User: The target is a bacterial enoyl-CoA hydratase.

Target sequence: MRIFKSLDEMKAAKGEHLGYSDWRQITQEQVNLFADATDDHQWIHVDVERAKEGPFGGTIAHGYLSLSLLPSLVKEIYRVEGLRMGINYGLNRVRFPRPVPVGSRVRAGAEILDVKDTQNGTLTALKVTLFVEGDEKPACVAETLSLLVPQT

Starting binder: MTEFEKTLAKFKRVFAEWLETDYDDPNEDPLVDELGDLALQLQKQAKNGDEARDAEHALIKVEQAS

Predicted starting complex, target first:
């Protein structure tokens, strides 16, 4: 885990790769829960027997599940001390270059794209990349925006 | 080779090229557009259940990987 003592230290690290999370297995139970939560039960995600004969040789996670995993994975990568709060400000570009097979392991990497002061806090842009174990190409690439508010 | 088989072979070649293309490469969007066109051609050309299944799988690959 990379630990920044202040937002000024994080600004000085613009352009650095912060490292990786641990590997996390994607399970069919997890995918089924996401399908229930989002009402997206397309057979490629939830029908294990049909998906064996499908285009991916098995079920795959929803692309949006991959995106939704990123906040908890990024918590394993870095932390900034002296914050009052961090606000999920949004996303810029998000892409899903590769499927995530159910049963595979995934991890995230993060790179600082920009860190700049605004009147409401420090706006931090990260390039967060999700990888499937054994594939060097990303399964998800997202530019995440966090508004980090320092303690007074 | 049937018209379907020629289109499917081309889809597979373009899909392999797309898989090796970085997500921020300017050629990524034209490749995705071509894959979509080929998948729709496969649906129009399919004449039996096996071909219809292959056409469906091609379309799903484009939809899920783009």
């Amino acid at each position: 885990m990379r630990i920044f003592k202040s937002l000024d230290e994080m600004k000085a690290a613009k352009g650095e790769h912060l490292g990786y999370s641990d590997w996390r297995q994607i399970t069919q139970e997890q995918v089924n829960l996401f399908a229930d939560a989002t009402d997206d039960h397309q057979w490629i995600h939830v029908d294990v027997e049909r998906a064996k004969e499908g285009p991916f040789g098995g079920t795959i996670a929803h692309g949006y599940l991959s995106l939704s995993l990123l906040p908890s994975l990024v918590k394993e990568i870095y932390r900034v001390e002296g914050l009052r709060m961090g606000i999920n400000y949004g996303l810029n570009r998000v892409r899903f270059p590769r499927p995530v097979p159910v049963g595979s392991r995934v991890r995230a990497g993060a790179e600082i794209l920009d860190v700049k002061d605004t009147q409401n806090g420090t706006l931090t842009a990260l390039k967060v990349t999700l990888f499937v174990e054994g594939d060097e190409k990303p399964a998800c690439v997202a530019e995440t925006l966090s508004l980090l508010v320092p303690q007074t | 080779m049937t018209e379907f088989e020629k289109t499917l072979a081309k889809f597979k070649r373009v899909f392999a090229e797309w898989l090796e293309t970085d997500y921020d490469d300017p050629n990524e969007d034209p490749l995705v557009d071509e894959l979509g066109d080929l998948a729709l051609q496969l649906q129009k050309q399919a004449k039996n259940g096996d071909e219809a299944r292959d056409a469906e799988h091609a379309l799903i690959k484009v939809e899920q990987a783009s």

Reply: Every structure and effect described here is computed by prediction, and none is measured.

User: What does the binder swap Q64V do to the strength of the complex?

Reply: Nothing notable, by prediction. Q64, in the binder's third helix, rests against the target's I44, F56 and I60. Valine loses I44 but keeps the other two, so a small nonpolar side chain seems adequate here. The starting sequence remains the parent, meaning the best design so far.

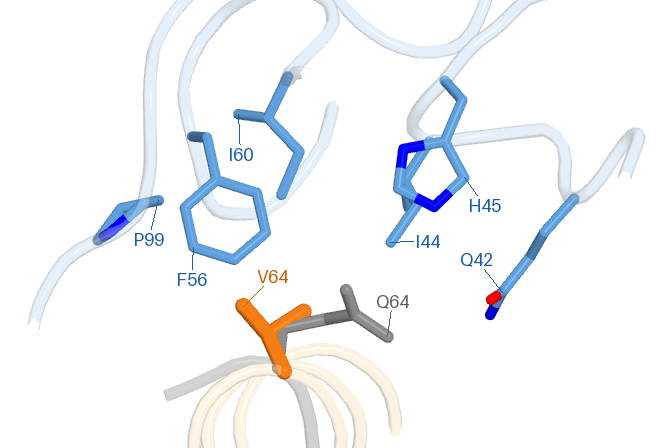
Q64V near the target's I44, F56 and I60, with the old side chain gray, the new one orange and target residues blue. These views use one predicted model apiece and draw its polar contacts as dashes; the text counts only contacts that most of the models share.

User: Does the S66G variant retain less affinity than the parent?

Reply: No, its predicted affinity is about the same. S66, the binder's last residue, only grazes the target's R95 and F96. Glycine hydrogen-bonds to both through its backbone, but bonds at a flexible chain end may be worth little. The parent keeps serine.

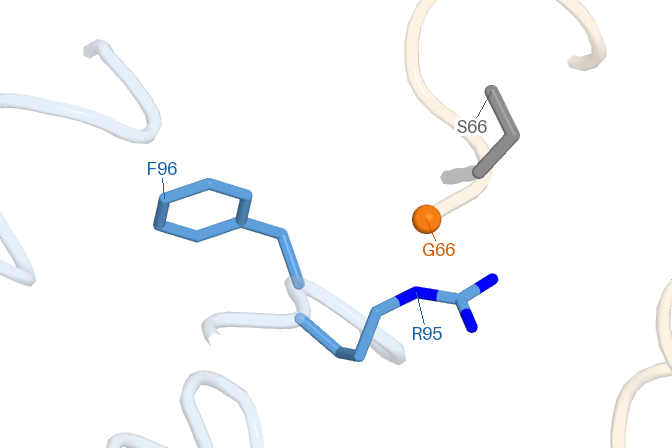
S66G with the target's R95 and F96.

User: Tell me whether E28Y affects how the binder binds.

Reply: It seems to: predicted binding improves greatly. E28, in the second helix, forms a salt bridge with the target's R95. Tyrosine packs against that arginine instead, while the binder's Y23 leaves it and the binder's R53 gains a hydrogen bond to the backbone of the target's E53. An aromatic face may suit R95 better than a second acid, since the binder's D29 already pairs with it. This design becomes the parent.

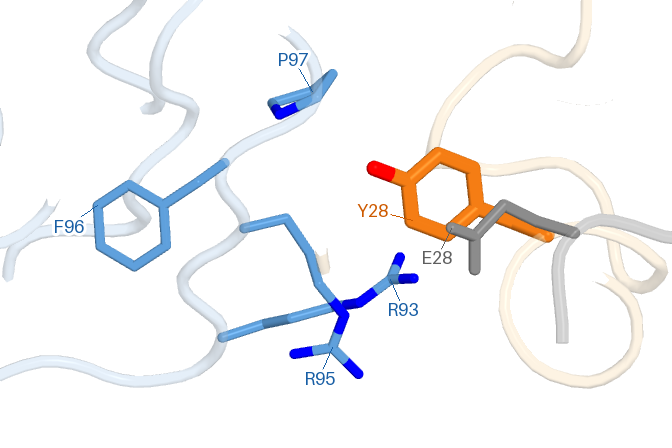
E28Y with the target's R93, R95, F96 and P97.

User: Does I60E give better affinity than the parent has?

Reply: No, poorer predicted affinity. The binder's I60, in the third helix, sits against a hydrophobic patch formed by the target's W43, I44, P55 and F56. Glutamate hydrogen-bonds to the target's Q42 but loses both aromatic partners, and the binder's R53 loses its hydrogen bond. A charge is probably costly on so greasy a surface.

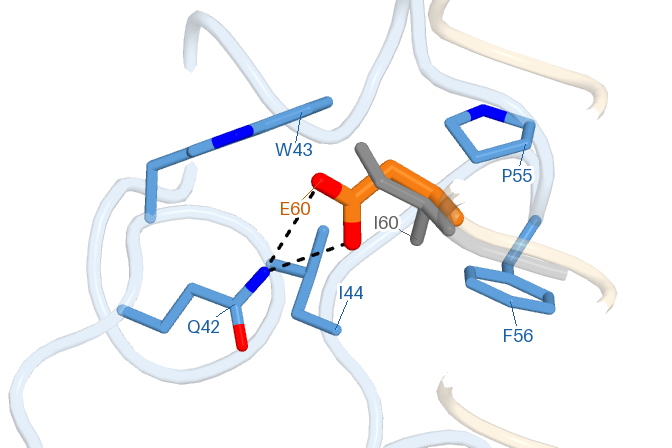
I60E with the target's Q42, W43, I44, P55 and F56.

User: Would you expect R53V with K61D to loosen the binder's hold?

Reply: Yes, the modelled hold loosens. Both sit in the third helix. Valine gives up the hydrogen bond to the target's E53 backbone, and short aspartate hardly reaches the target's P55 and F56, where lysine's long chain lies. The binder's D29 gains a salt bridge to the target's R93, but that apparently falls short. Either swap could be responsible.

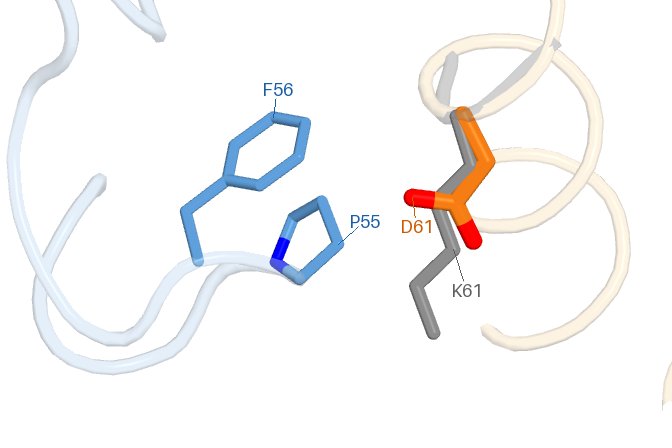
K61D with the target's P55 and F56.

User: How would binding shift if the binder took on E56D and S66L?

Reply: It is predicted to weaken. The binder's E56, in the third helix, forms a salt bridge with the target's R50, which aspartate, one carbon shorter, fails to keep. In this parent S66 shares a backbone hydrogen bond with the target's F96, whereas leucine only brushes it. The two losses can't be weighed separately.

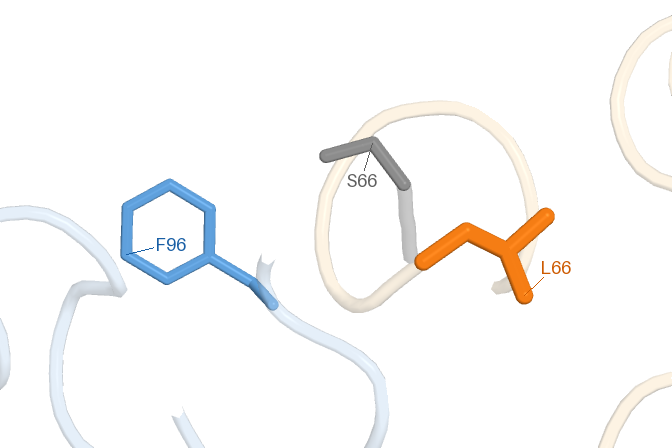
S66L beside the target's F96.

User: What does E56W do to the strength of the complex?

Reply: It weakens the modelled complex. Tryptophan gives up the salt bridge to the target's R50 and makes only glancing contact with W43. The binder's Y23 and D29 pick up contacts with the target's R95 and R93 respectively, without making up the difference. Together with the aspartate design, this suggests position 56 needs both negative charge and reach.

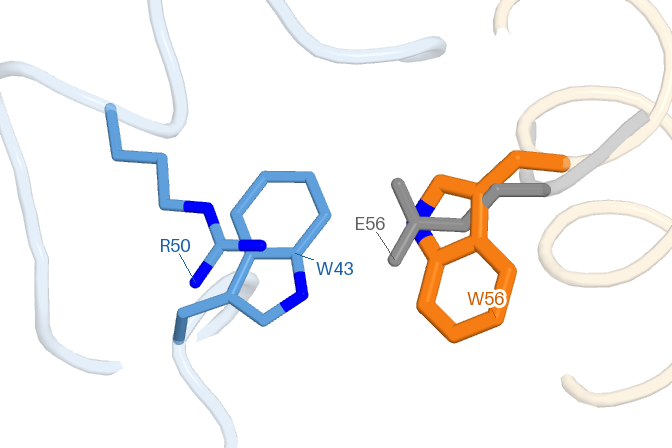
E56W with the target's W43 and R50.

User: Does the S66D variant retain less affinity than the parent?

Reply: Yes, less is predicted. The binder's tail loses its backbone hydrogen bond with the target's F96 and lies loosely near the target's D40, Q42 and H45. Extra negative charge at the chain end may favor this less useful placement.

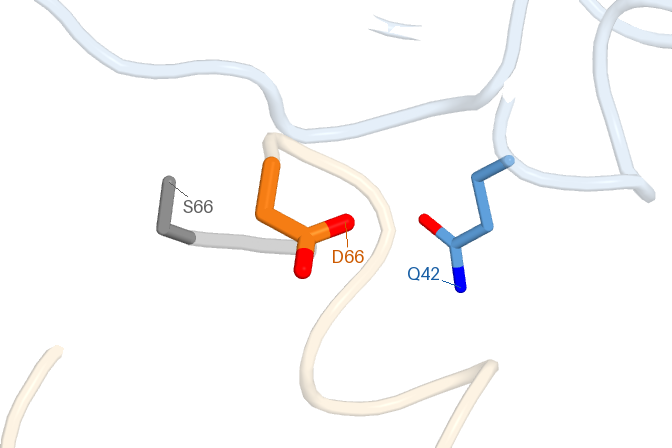
S66D near the target's Q42, with the old binder laid onto the new pose.

User: Tell me whether E20Q with Y23S affects binding.

Reply: It doesn't appear to in the prediction. Position 20, in the first helix, skims the target's R98 and K137 with either residue. Y23, in the following loop, packs against the target's R93, K127 and V141 and hydrogen-bonds to K127. Serine loses all that, but touches R95 and keeps the backbone hydrogen bond to R93, which may matter more than the ring. The parent is unchanged.

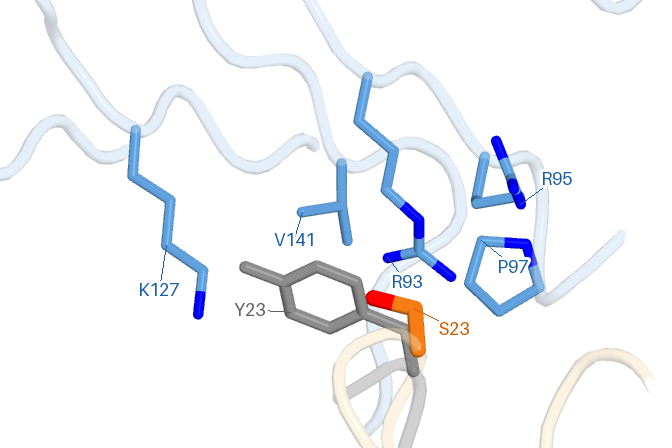
Y23S with the target's R93, R95, K127 and V141.

User: Do Q64F and S66L give better affinity than the parent has?

Reply: No, the computed affinity is poorer. Phenylalanine keeps the target's I44 and adds Q42, but leaves the target's F56 and I60, both of which valine retains. Leucine again loses the backbone bond to the target's F96. S66L appears in two weaker designs but never alone, so its share is uncertain.

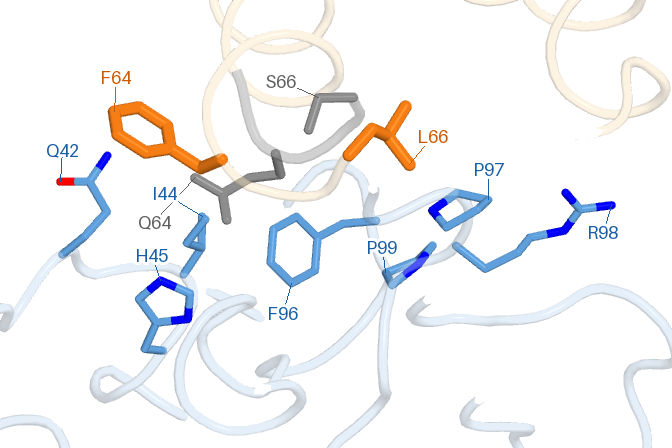
Q64F and S66L with the target's Q42, I44, H45 and F96.

User: Would you expect F15Y with W18F to loosen the hold?

Reply: No, the predicted hold tightens. In the first helix, position 15 goes from no steady contact to grazing the target's F56, while the smaller ring at 18 mostly withdraws from the target's P97. The binder's Y28 now packs on P97, Y23 regains the target's R95, and D29 bridges to the target's R93. The pair may let these neighbors settle closer, though neither swap can be credited alone. Both pass into the new parent.

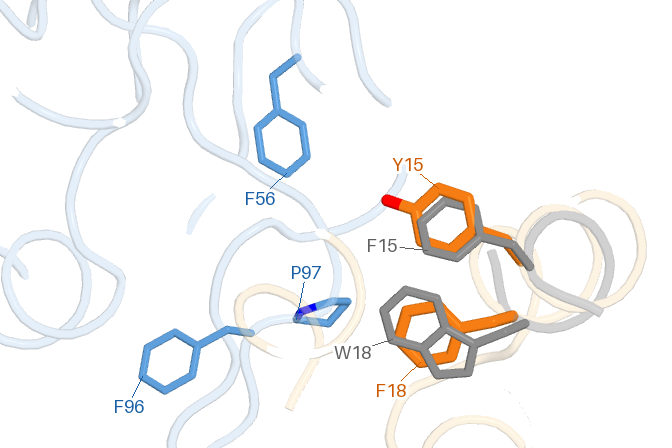
W18F and F15Y with the target's F56, F96 and P97.

User: How would binding shift with L19Q and K61E?

Reply: It would likely weaken, going by the model. At the end of the first helix, glutamine keeps the backbone hydrogen bond to the target's R98 but loses leucine's packing against it. Glutamate at 61 still lies on the target's P55 and F56, with its charge reversed. The binder's Q64 and S66 gain contacts, yet the lost packing or the new charge apparently outweighs them.

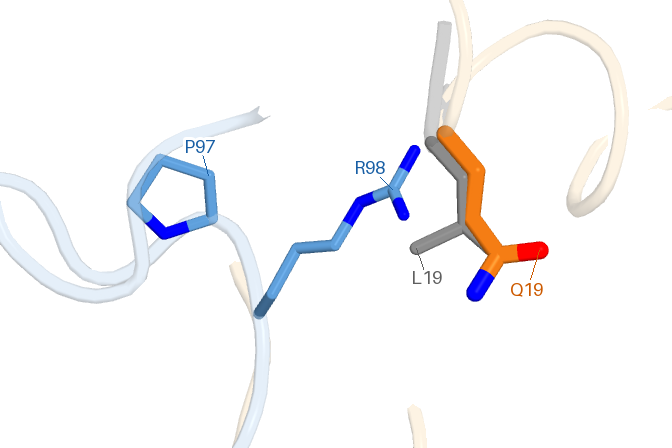
L19Q with the target's P97 and R98.

User: What do Y28W and Q64W do to the strength of the complex?

Reply: They weaken it sharply in the prediction. W28 keeps the target's R95 but loses P97. In this parent, Q64 hydrogen-bonds to the backbone of the target's F96 and R98; tryptophan abandons those bonds and spreads over a patch including the target's I44, H45 and H62. The binder's Y23 loses its backbone bond, and D29 and E56 lose their salt bridges to the target's R95 and R50. The added bulk may shift the whole binder.

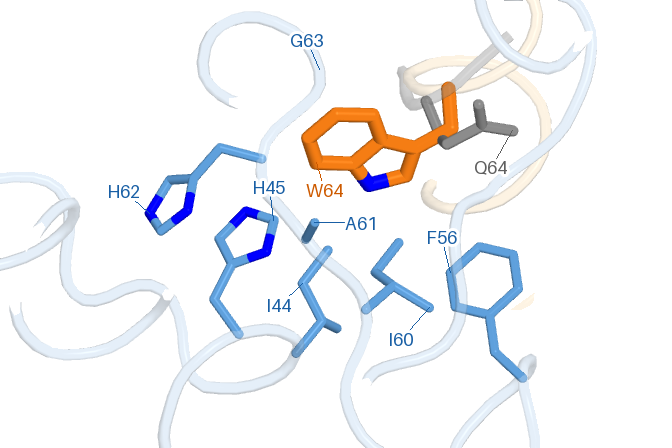
Q64W with the target's I44, H45, F56, I60 and H62.

User: Does the variant with V14I and V32L retain less affinity than the parent?

Reply: No, it is predicted to hold more. Neither position, in the first and second helices, touches the target steadily before or after. The only new contact is the binder's Q64 packing on the target's R98. Slightly larger hydrophobic side chains might firm up the binder's own fold, but the contacts don't establish that. This design is now the parent.

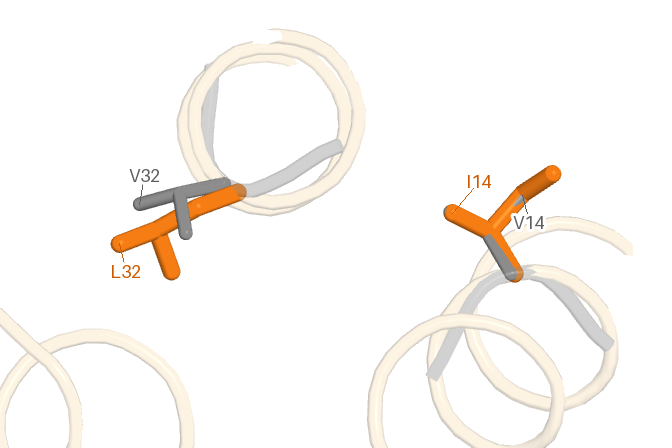
V14I and V32L, with no target residue close enough to draw.

User: Tell me whether A65L affects binding.

Reply: It seems to: modelled binding weakens. A65, late in the third helix, just touches the target's F96, and leucine adds only light contact with P97 and R98. The neighboring binder residue Q64 loses its hydrogen bonds to the F96 and R98 backbone and its packing on R98, although S66 gains a bond to F96. Leucine probably crowds glutamine out of place.

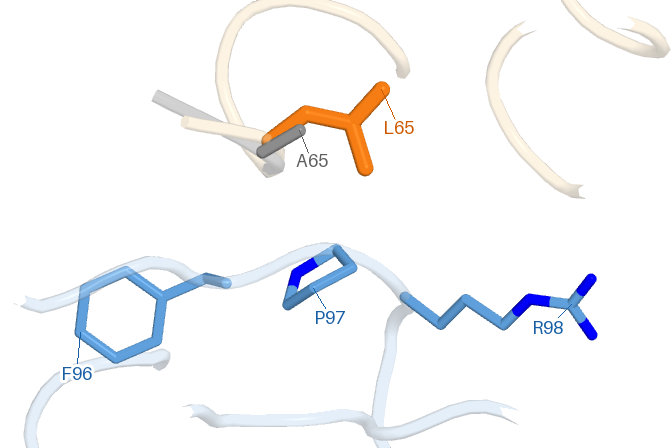
A65L with the target's F96, P97 and R98.

User: Do L19F and K61P give better affinity than the parent has?

Reply: No, predicted affinity falls. Phenylalanine keeps leucine's contacts with the target's R98, and proline keeps lysine's with P55 and F56. The changes lie elsewhere: the binder's E56 and H57 pick up the target's W43, R53 loses its hydrogen bond, and Q64 stops packing on R98. Proline may distort the third helix, though this design doesn't isolate it.

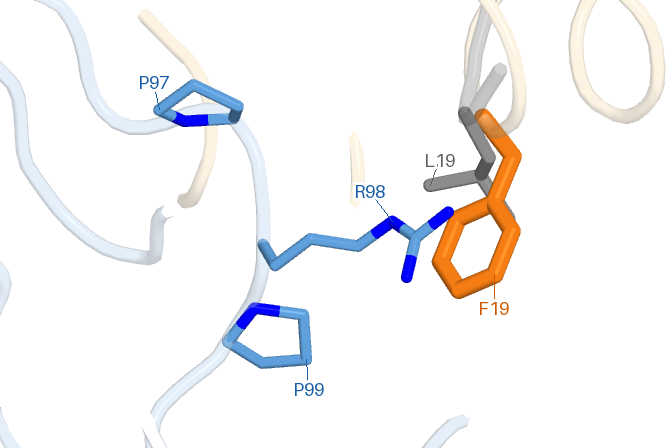
L19F with the target's P97, R98 and P99.

User: Would you expect E63T to loosen the hold?

Reply: Yes, the predicted hold loosens greatly. E63, in the third helix, barely reaches the target's Q42, and threonine has no steady contact. The binder's Q64 also loses its bond to the target's R98 backbone. These changes hardly explain so large a drop; threonine's branched side chain suits helices poorly and may unsettle this one.

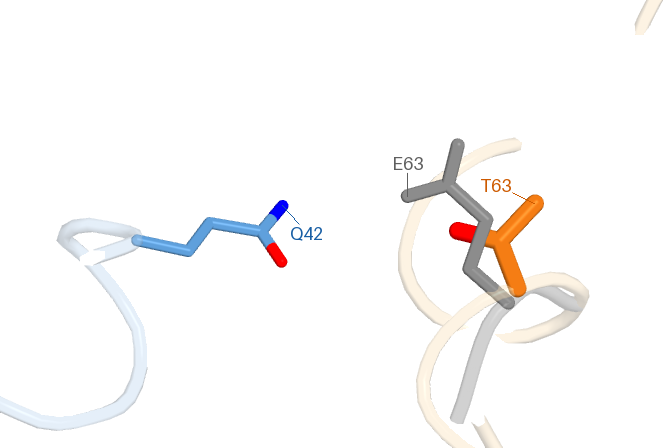
E63T beside the target's Q42.

User: How would binding shift with Y23H and Y28F?

Reply: The prediction is weaker binding. Histidine keeps the backbone bond to the target's R93 and the V141 contact, and hydrogen-bonds to K127, but no longer packs on R93 or K127. Phenylalanine covers the target's R95 and P97 as tyrosine does. The binder's D24 gains salt bridges to R93 and K127, while D22 loses its bridge to the target's K137. The contacts don't settle which swap is costly.

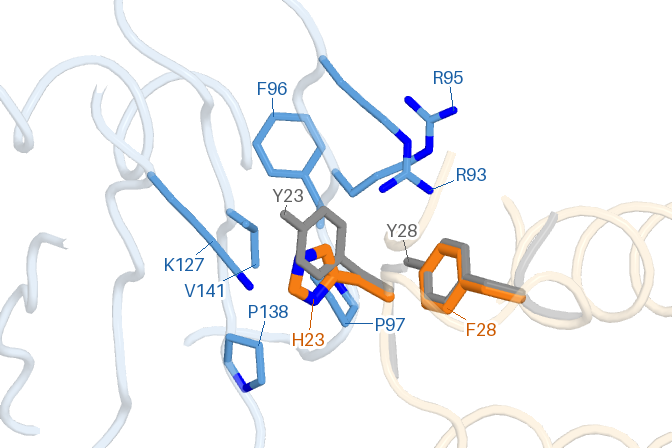
Y23H and Y28F with the target's R93, R95, P97, K127 and V141.

User: Which design is best overall, and what does this target want?

Reply: The best carries V14I, F15Y, W18F, E28Y and V32L, and is predicted to bind far better than the start, with a confidently modelled interface.

Its sequence: MTEFEKTLAKFKRIYAEFLETDYDDPNYDPLLDELGDLALQLQKQAKNGDEARDAEHALIKVEQAS

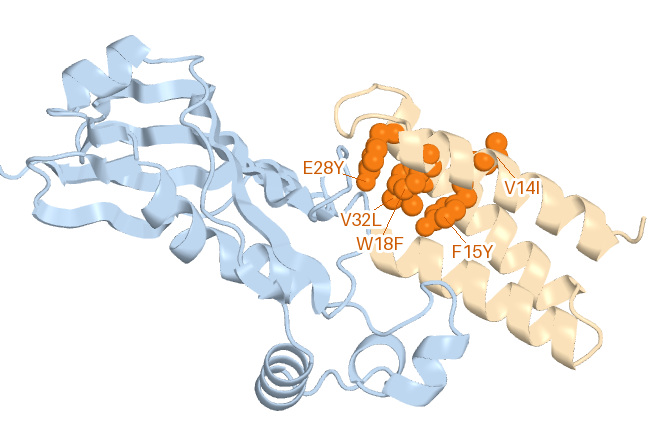
The final complex, with the target pale blue, the binder pale orange and side chains that differ from the start as orange spheres.

The predictions favor a binder that grips two areas. On the target's basic stretch around R93, R95 and R98, they favor tyrosine at binder position 28, lying on R95 and P97, and leucine at 19 against R98. Acids surround these, with the binder's D29 pairing with R93 and R95, E20 with R98, and D22 with K137. Position 23 supplies a backbone bond to R93, and its ring seems less essential.

On the target's patch of W43, I44, P55 and F56, they favor a hydrophobic residue at binder position 60, flanked by H57 and K61. Nearby, a full-length glutamate at 56 reaches the target's R50, and arginine at 53 reaches its E53 backbone. Glutamine at 64 links the two areas. Y15 with F18, and I14 with L32, help as pairs, apparently indirectly.

The predictions disfavor an acid at binder position 60 or 66, tryptophan at 56, leucine at 65 and, strongly, threonine at 63. Large aromatics at 64, and acids or proline at 61, also look best avoided, although that evidence comes only from paired swaps.